Side-chain swaps in an antibody Fv modelled against a PTS subunit IIA

A mostly helical surface that mixes hydrophobic side chains with acids, bases and histidines poses a chemical problem: a binder must cover the nonpolar parts without leaving buried polar groups unpaired. Here that surface belonged to the PTS lactose/cellobiose transporter subunit IIA of Entomospira, possibly one domain of it, and the binder was an antibody Fv. All structures and binding effects described below were computed, not measured.

Target sequence: MSEELNLEEAIFTIIASAGEARGKVFEAMSLAEAGKIGEAKARYAEADTELHAAHKIQTGFIQQESGGNPVEISMLFLHAQDHLMTAISEKALTEKIINLHAKVADLDARLRALEGK

Starting Fv: VH: DVQLQESGPSLVKPSQTLSLTCSVTGDFHSAEDVSWIRKFPGNRLEYMGYVLLIGYAGYNPSLKSRISITRDTSKNQYYLDLNSVTTEDTATYYCANFSLYYWGQGTLVTVSA VL: DIVLTQSPATLSVTPGNSVSLSCRASQSVSGYLHWYQQKSHESPRLLIKYASIRASGIPSRFRGRGRGTRFRLSINSVETEDFGMYFCQQIRSQPYTFGGGTKLEIK

Structure prediction before any mutation:
């Protein structure tokens, strides 16, 4: 009874947190493309923080199922899971993209210094 | 960056259906879950409901008998229909993403004879 | 429905001073409470998530605290751009209700 109400609340929290994290990682990529690497990393860290609570909720369901009490799967639950896994994947890729742009910015600065010499 | 824009009539007569459109743009994915919120005169905010990209919608129980929230993914548009409006439905209507981080500018709808 | 009661309804402050706004829930919302700012002719802006986490781009002078039924938003050294309406919202259970707001105005 109370676990079912907690399930719906948890599902909504996952959807909201994962959706916000996805927005933040795309903002971080845009900042990195503009050469604002420090701001990009800060926005990326905010996305990581946003996913932390969602990860704890997912872990709770996994532990419940491992203990022999699987959660009933609904389309709403599947949508939440898709958002969470998508956000996790996009965040991992964004970290690589930010690091690549940081390297490009450094190389560009070195090249400009050489051209001025 | 995601931008949301509400559009629709600014004046609706009582007993009619209020119909609003939210257009979503930006360089983010075209797949957003969207919420509708309204602000009454006197600064009271009310969460109206949401629609997920997959078509599933959820509504504030106080509105459930007269609200419909839908979407057309080919147009990146989301729709609010509120049936049988009264003057008490006069408010500024906002669309936002599901987490309420990105908000539209809002559109004032007046319900008046 | 979970009722959120915000107090005071209006808070007058001289810029540079600090203020604290209250939000009380009719039942526990654990830490599932957000704070929003809305200035005249603007849309609401998310300030604080989950009672205590600043949203992206929000200055450190904004701090949230609380758990359960009692929550506070603090603004250290209020700046002129901080004047406007402040709302709390619970996200524990539907409908995701808002408080009635606190107006922060220049003294």
């Amino acid at each position: 009874m109370s676990e079912e109400l907690n399930l719906e609340e948890a599902i909504f929290t996952i959807i909201a947190s994962a959706g916000e994290a996805r927005g933040k990682v795309f903002e971080a990529m845009s900042l990195a493309e503009a050469g604002k690497i420090g701001e990009a990393k800060a926005r990326y860290a905010e996305a990581d923080t946003e996913l932390h609570a969602a990860h704890k909720i997912q872990t709770g369901f996994i532990q419940q199922e491992s203990g022999g009490n699987p959660v009933e799967i609904s389309m709403l639950f599947l949508h939440a899971q898709d958002h969470l896994m998508t956000a996790i994947s996009e965040k991992a890729l964004t970290e690589k993209i930010i690091n690549l742009h940081a390297k490009v910015a450094d190389l560009d600065a070195r090249l400009r210094a050489l051209e001025g010499k | 960056d995601v931008q949301l824009q509400e559009s629709g009539p600014s004046l609706v007569k009582p007993s009619q259906t209020l119909s609003l459109t939210c257009s979503v743009t930006g360089d983010f994915h075209s797949a957003e879950d969207v919420s509708w919120i309204r602000k009454f005169p006197g600064n009271r905010l009310e969460y109206m409901g949401y629609v997920l990209l997959i078509g599933y919608a959820g509504y504030n129980p106080s509105l459930k008998s007269r609200i419909s929230i839908t979407r057309d993914t080919s147009k990146n548009q989301y729709y609010l229909d509120l049936n049988s409006v009264t003057t008490e439905d006069t408010a500024t209507y906002y669309c936002a993403n599901f987490s309420l981080y990105y908000w539209g500018q809002g559109t004032l709808v007046t319900v008046s004879a | 429905d979970i009722v959120l009661t915000q107090s005071p309804a209006t808070l007058s402050v001289t810029p540079g001073n600090s203020v604290s706004l209250s939000c009380r829930a009719s039942q526990s919302v654990s830490g599932y409470l957000h704070w929003y700012q809305q200035k005249s002719h603007e849309s609401p802006r998310l300030l604080i998530k989950y009672a205590s986490i600043r949203a992206s781009g929000i200055p450190s002078r904004f701090r949230g605290r609380g758990r359960g039924t009692r929550f506070r938003l603090s603004i250290n050294s209020v700046e002129t751009e901080d004047f406007g309406m402040y709302f709390c919202q619970q996200i524990r259970s539907q409908p995701y209700t808002f408080g009635g707001g606190t107006k922060l105005e220049i003294k």

Numbering is sequential along each chain, rather than by an antibody scheme. Binder residues are labelled heavy-chain or light-chain, and unlabelled numbered residues belong to the target. Each mutant was built on, and compared with, the best design up to that point, called the reference.

Heavy-chain p.Ser99Thr with light-chain p.Tyr96Ser was likely a setback. In the starting Fv, the serine of CDR-H3 had rested against Ala16 and the tyrosine of CDR-L3 against Phe12. The mutant could not be placed reliably on the target. An added methyl may have crowded Ala16, or removing the ring may have uncovered Phe12.

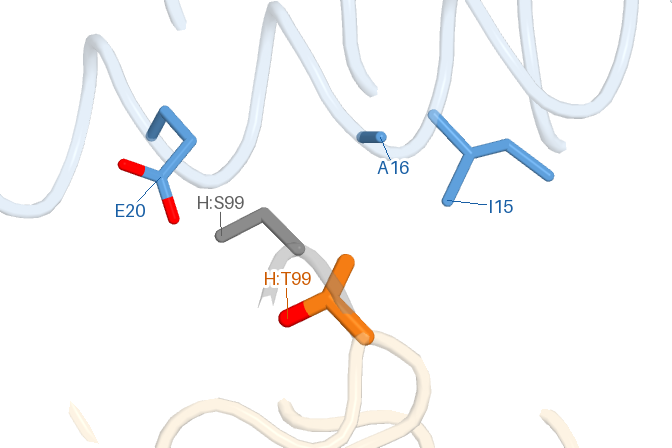
Heavy-chain p.Ser99Thr beside target Ile15, Ala16 and Glu20, with the old side chain gray, the new one orange and target residues blue. Dashes in these pictures mark polar contacts in a single prediction; the text follows the consensus of the predictions, so the two can differ.

Heavy-chain p.Tyr56Gly and p.Phe98Ala, with light-chain p.Tyr96Leu, made for a worse predicted binder. The original rings had covered, respectively, Leu76, the patch formed by Phe12, Ile15 and Ala16, and Phe12 itself. No dependable pose emerged, plausibly because the smaller replacements gave up too much nonpolar contact.

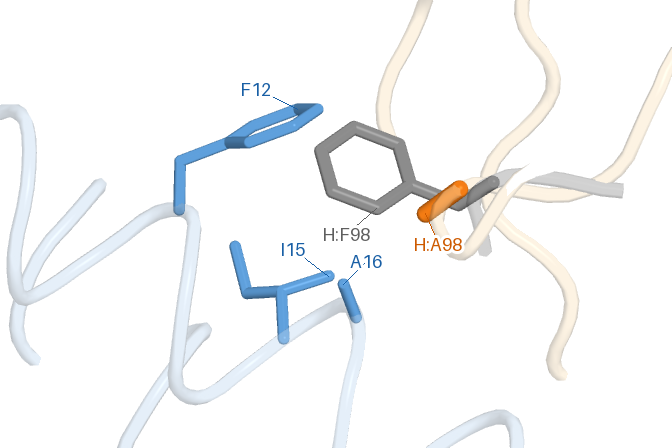
Heavy-chain p.Phe98Ala with target Phe12, Ile15 and Ala16.

Heavy-chain p.Tyr101Phe with light-chain p.Gly31Glu pointed to a large possible gain in affinity. The tyrosine had only grazed Glu20, Lys24 and Glu27, whereas the phenylalanine settled against Glu20. In CDR-L1, the glutamate hydrogen-bonded to Ser2, where glycine had made no lasting contact. These additions may have outweighed the loss of a salt bridge between light-chain Lys49 and Glu20. Both swaps entered the reference.

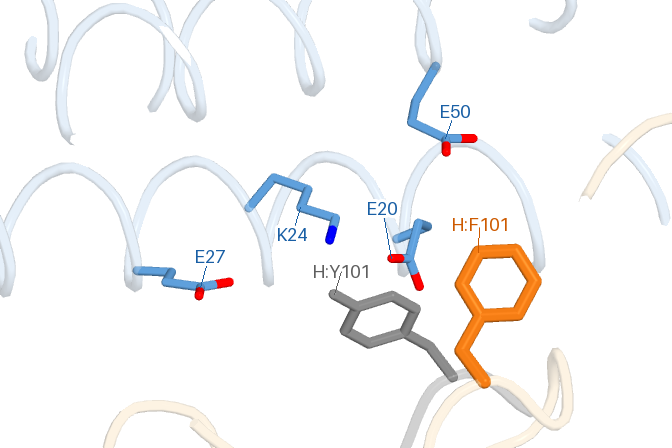
Heavy-chain p.Tyr101Phe with target Glu20, Lys24, Glu27 and Glu50.

Heavy-chain p.Asp33Gly with light-chain p.Lys49Asn produced much looser predicted binding. The aspartate in CDR-H1 had hydrogen-bonded to His79 and His83, while the framework lysine had paired with Glu50, albeit near the like charge of Lys24. The mutant's placement was uncertain. Glycine has no side chain to offer the histidines, and asparagine cannot form a salt bridge.

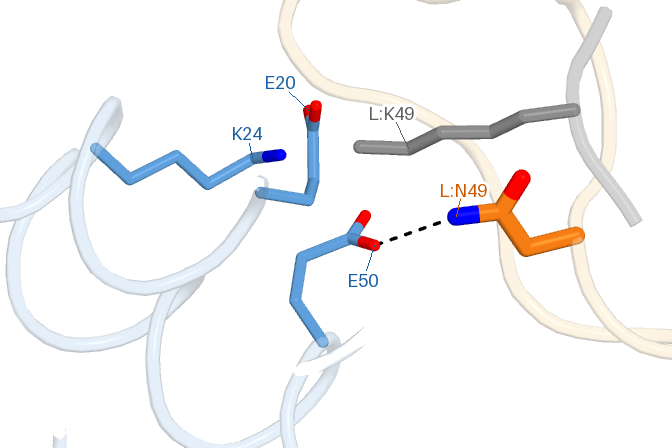
Light-chain p.Lys49Asn with target Glu20, Lys24 and Glu50.

Heavy-chain p.Asp33Ser and p.Leu52Gln made the Fv a far poorer binder in the model. Both original residues had touched His79, and no reliable complex was obtained without them. Serine was perhaps too short to span His79 and His83, while glutamine put a polar group where a hydrophobic one had packed.

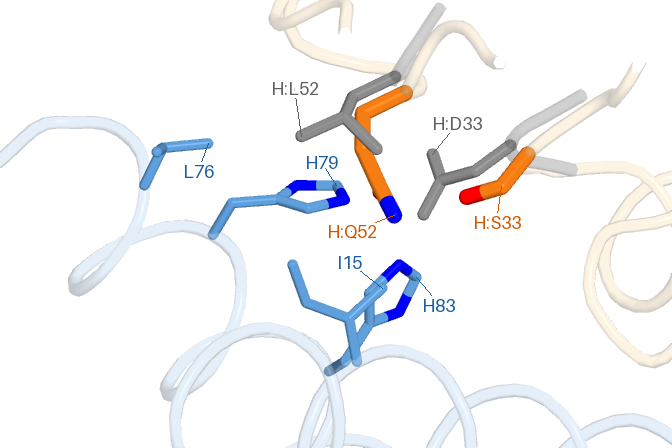
Heavy-chain p.Leu52Gln and p.Asp33Ser, laid onto the earlier design's pose, with target Ile15, Leu76, His79 and His83.

Heavy-chain p.Tyr50Glu with p.Phe98His was likely a major setback. Both rings had lain against Phe12, with the phenylalanine also covering Ile15 and Ala16. The pose became unreliable, as might be expected when a carboxylate and a polar imidazole are presented to a hydrophobic patch.

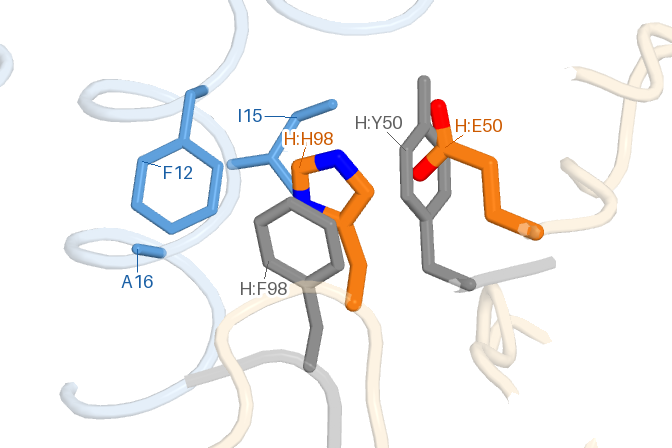
Heavy-chain p.Phe98His and p.Tyr50Glu with target Phe12, Ile15 and Ala16.

Heavy-chain p.Leu53Glu and p.Tyr56Arg, both in CDR-H2, made for a better predicted binder. The glutamate only brushed His79, as leucine had, and the arginine kept the tyrosine's contact with Leu76, presumably through its long aliphatic stem. Elsewhere, heavy-chain Glu32 gained a salt bridge to Arg22, and heavy-chain Phe28 left Phe26. The direct contacts did not explain the gain. Both swaps were carried forward.

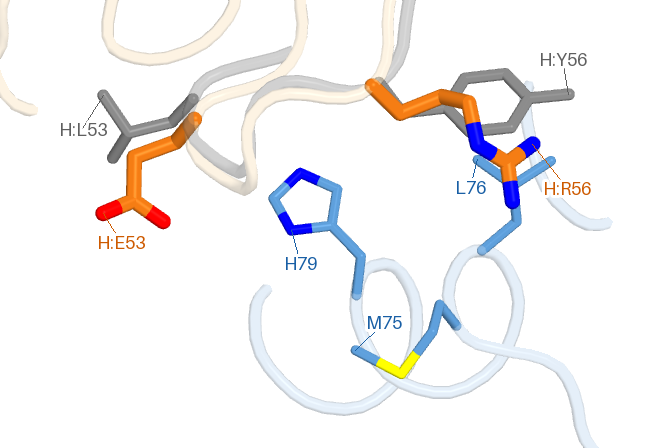
Heavy-chain p.Tyr56Arg and p.Leu53Glu with target Met75, Leu76 and His79.

Heavy-chain p.Tyr102Asn with light-chain p.Ser56Pro possibly left affinity unchanged. The tyrosine's hydrogen bond to Glu27 disappeared, and proline merely leaned on Glu46, to which serine had hydrogen-bonded. The bridge to Arg22 and the contact of light-chain Tyr32 with Thr13 were also lost. New hydrogen bonds from heavy-chain Asn97 and Ser99 to Glu20 may have compensated. The reference stayed as it was.

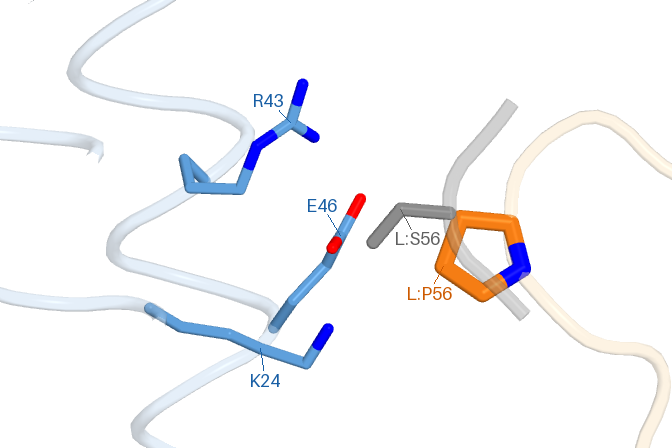
Light-chain p.Ser56Pro with target Lys24, Arg43 and Glu46.

Heavy-chain p.Phe101Tyr with light-chain p.Ile91Arg produced tighter predicted binding. The restored tyrosine packed against Lys24 and hydrogen-bonded to it, where phenylalanine had rested on Glu20. Like isoleucine, the arginine only skimmed Thr13 and Ala16, but it also approached Glu20, where a positive charge may have helped. Heavy-chain Tyr102 gained a hydrogen bond to the Gly23 backbone, while light-chain Ser93 stopped packing against Glu9. This mutant became the reference.

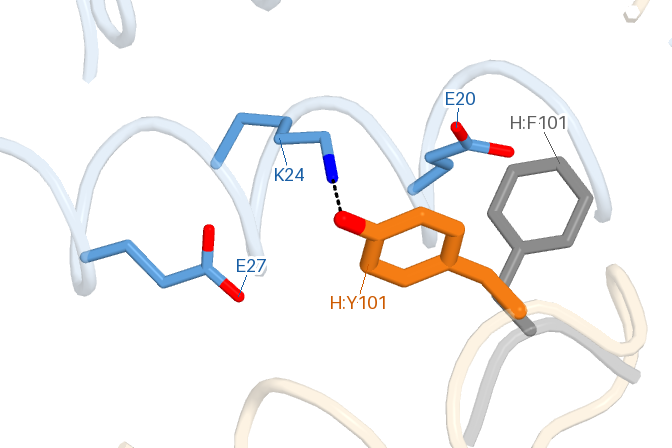
Heavy-chain p.Phe101Tyr with target Glu20, Lys24 and Glu27.

Heavy-chain p.Tyr101Gly with light-chain p.Ser56Tyr made the Fv a poorer binder in the model. Glycine gave up the hold on Lys24 and scarcely reached Glu20. The new tyrosine lay against Arg43 and Glu46 without serine's hydrogen bond to the latter. Possible repulsion also appeared, with heavy-chain Asp1 near Glu27 and heavy-chain Glu53 near Asp82, and light-chain Tyr32 left Thr13.

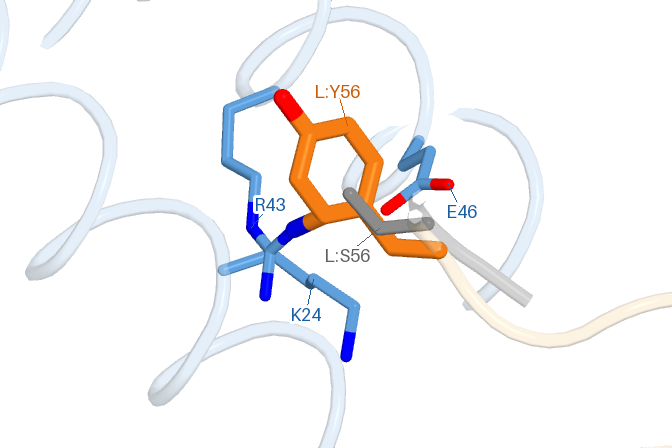
Light-chain p.Ser56Tyr with target Lys24, Arg43 and Glu46.

Heavy-chain p.Ile54Leu with p.Tyr101Phe was likely a severe setback. Leucine did not maintain the isoleucine's contact with His79, and phenylalanine returned to Glu20, abandoning Lys24. Heavy-chain Asp33 no longer packed against His83, and heavy-chain Tyr102 lost Gly23. Since heavy-chain Phe101 had earlier accompanied a large predicted gain, its effect may have depended on its surroundings, or the accompanying swaps may have dominated.

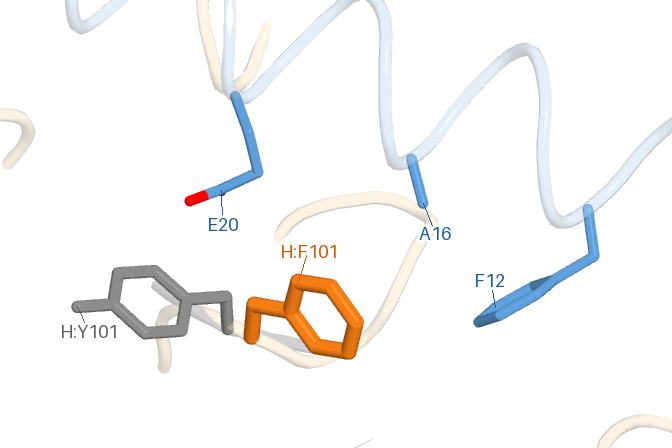
Heavy-chain p.Tyr101Phe, with the old binder laid onto the new pose, beside target Phe12, Ala16 and Glu20.

Heavy-chain p.Ser99Lys and p.Tyr101Lys, with light-chain p.Ser56Ile, made for a much worse predicted binder. The replaced residues had engaged Ala16, Lys24 and Glu46, respectively, and the mutant had no trustworthy pose. Despite the nearby acids, the first lysine may have been too long to fit beside Ala16, and the second may have been repelled by Lys24. Isoleucine lacked a hydroxyl for Glu46.

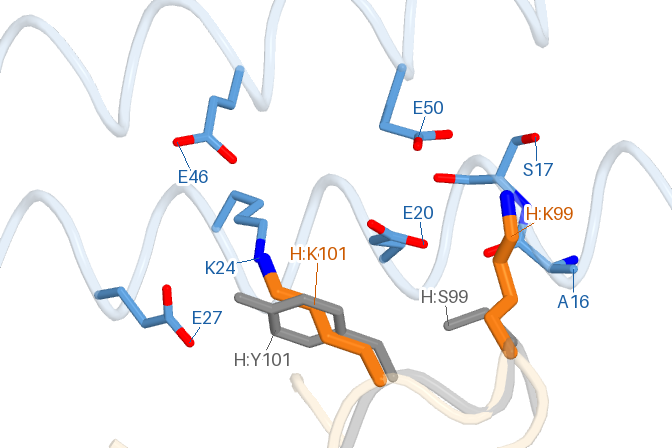
Heavy-chain p.Ser99Lys and p.Tyr101Lys, laid onto the earlier design's pose, with target Ala16, Ser17, Glu20, Lys24, Glu27, Glu46 and Glu50.

Heavy-chain p.Asp33Glu and p.Tyr102Trp, with light-chain p.Lys49Ser, signalled a possible gain in affinity. Glutamate preserved the hydrogen bonds to His79 and His83. Tryptophan lost the bond to the Gly23 backbone but kept that to Glu27, and its larger ring extended the packing from Gly23 and Glu27 to Glu20 and Lys24. Serine surrendered the salt bridges that lysine by then made with Glu20 and Glu50. Among other shifts, heavy-chain Asp27 gained a hydrogen bond to Ser30, and the Arg22 bridge was lost. Broader packing may have outweighed the losses, and all three swaps were retained.

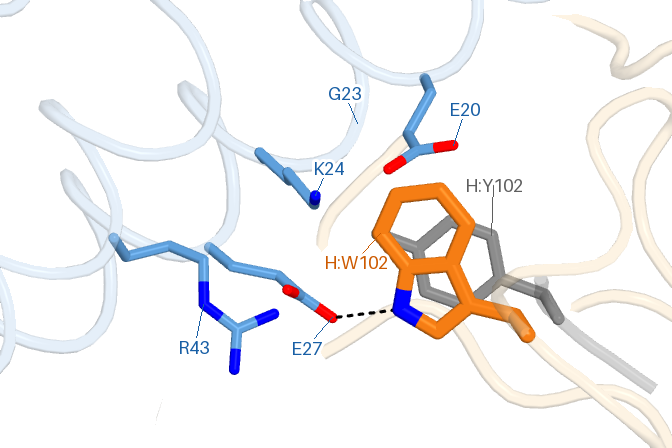
Heavy-chain p.Tyr102Trp with target Glu20, Gly23, Lys24, Glu27 and Arg43.

Heavy-chain p.Arg56Lys and p.Phe98Asn, with light-chain p.Gln27Glu, produced far looser predicted binding. The arginine had been paired with Glu8 in the reference, whereas the glutamine had no persistent partner. The complex could not be modelled with confidence. Lysine preserved the charge, so the likelier cause was a small polar amide replacing the ring over Phe12, Ile15 and Ala16.

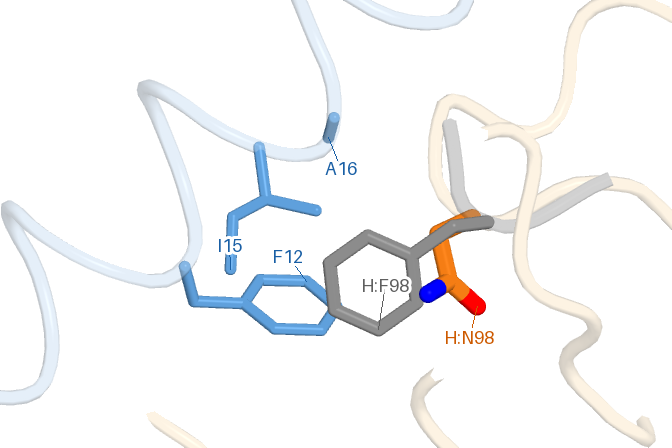
Heavy-chain p.Phe98Asn with target Phe12, Ile15 and Ala16.

Heavy-chain p.Leu52Met and p.Ser99Thr, with light-chain p.Tyr50Asn, made the Fv a much poorer binder in the model. The leucine had packed against Ile15, and the serine had sat on Ala16 while hydrogen-bonding to Glu20. The tyrosine had hydrogen-bonded to Ser17 and Glu50 and covered Ala53. No secure pose was found. Asparagine probably lacked the tyrosine's reach, and threonine may again have been crowded.

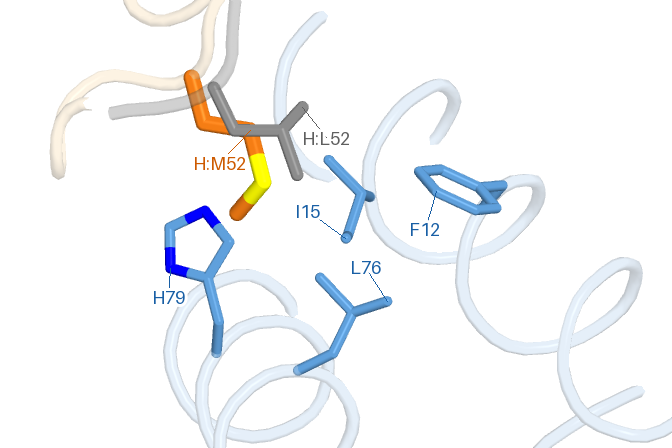
Heavy-chain p.Leu52Met, laid onto the earlier design's pose, with target Phe12, Ile15, Leu76 and His79.

Heavy-chain p.Ile54Met with p.Phe98Tyr was likely a large setback. Methionine kept the contact with His79 and added Leu76. Tyrosine still covered Ile15 and Ala16 but lost Phe12, and light-chain Arg92 no longer packed against Glu9. Even an added hydroxyl may have displaced the ring from its nonpolar seat, although the methionine could not be ruled out.

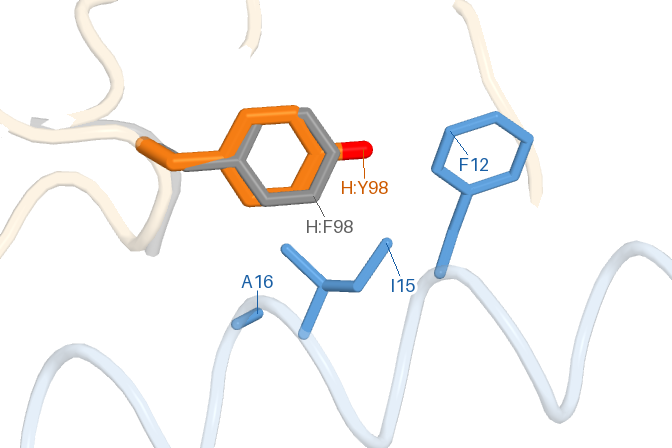
Heavy-chain p.Phe98Tyr with target Phe12, Ile15 and Ala16.

The best design overall carried heavy-chain p.Asp33Glu, p.Leu53Glu, p.Tyr56Arg and p.Tyr102Trp, and light-chain p.Gly31Glu, p.Lys49Ser and p.Ile91Arg, with heavy-chain Tyr101 restored. Its interface was modelled with confidence, and it was predicted to bind far better than the starting Fv.

Final Fv: VH: DVQLQESGPSLVKPSQTLSLTCSVTGDFHSAEEVSWIRKFPGNRLEYMGYVLEIGRAGYNPSLKSRISITRDTSKNQYYLDLNSVTTEDTATYYCANFSLYWWGQGTLVTVSA VL: DIVLTQSPATLSVTPGNSVSLSCRASQSVSEYLHWYQQKSHESPRLLISYASIRASGIPSRFRGRGRGTRFRLSINSVETEDFGMYFCQQRRSQPYTFGGGTKLEIK

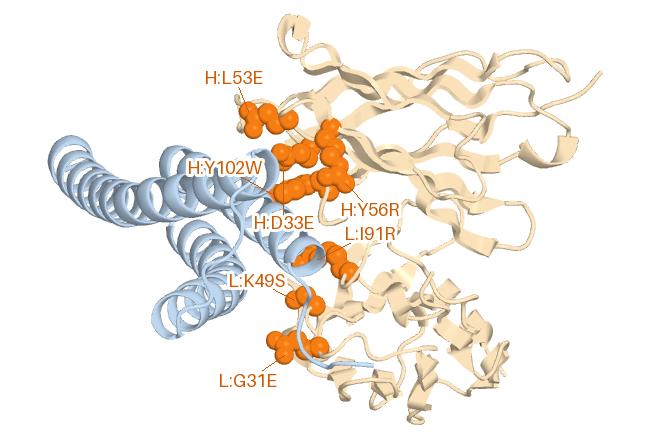
The whole final complex, with the target pale blue, the binder pale orange and side chains that differ from the start as orange spheres.

Because swaps were always combined, preferences at single positions remained inferences. The predictions favored a hydrophobic center, with heavy-chain Phe98 over Phe12, Ile15 and Ala16, supported by heavy-chain Tyr50 and Leu52, and with the small heavy-chain Ser99 beside Ala16. They favored an acid at heavy-chain position 33 for His79 and His83, with heavy-chain Ile54 against His79. Along Glu20, Gly23, Lys24 and Glu27, they favored large aromatics able to hydrogen-bond, namely heavy-chain Tyr101 and Trp102. Light-chain Tyr50 supplied similar chemistry to Ser17 and Glu50.

Around this center, the favored design matched charges: heavy-chain Arg56 with Glu8, light-chain Arg91 with Glu20 and Glu50, light-chain Arg92 with Glu9, and light-chain Glu31 with Lys56. The predictions argued against shrinking heavy-chain Phe98 or making it more polar, enlarging heavy-chain Ser99, removing the acid facing the histidines, and replacing the ring at heavy-chain position 101 with glycine or lysine.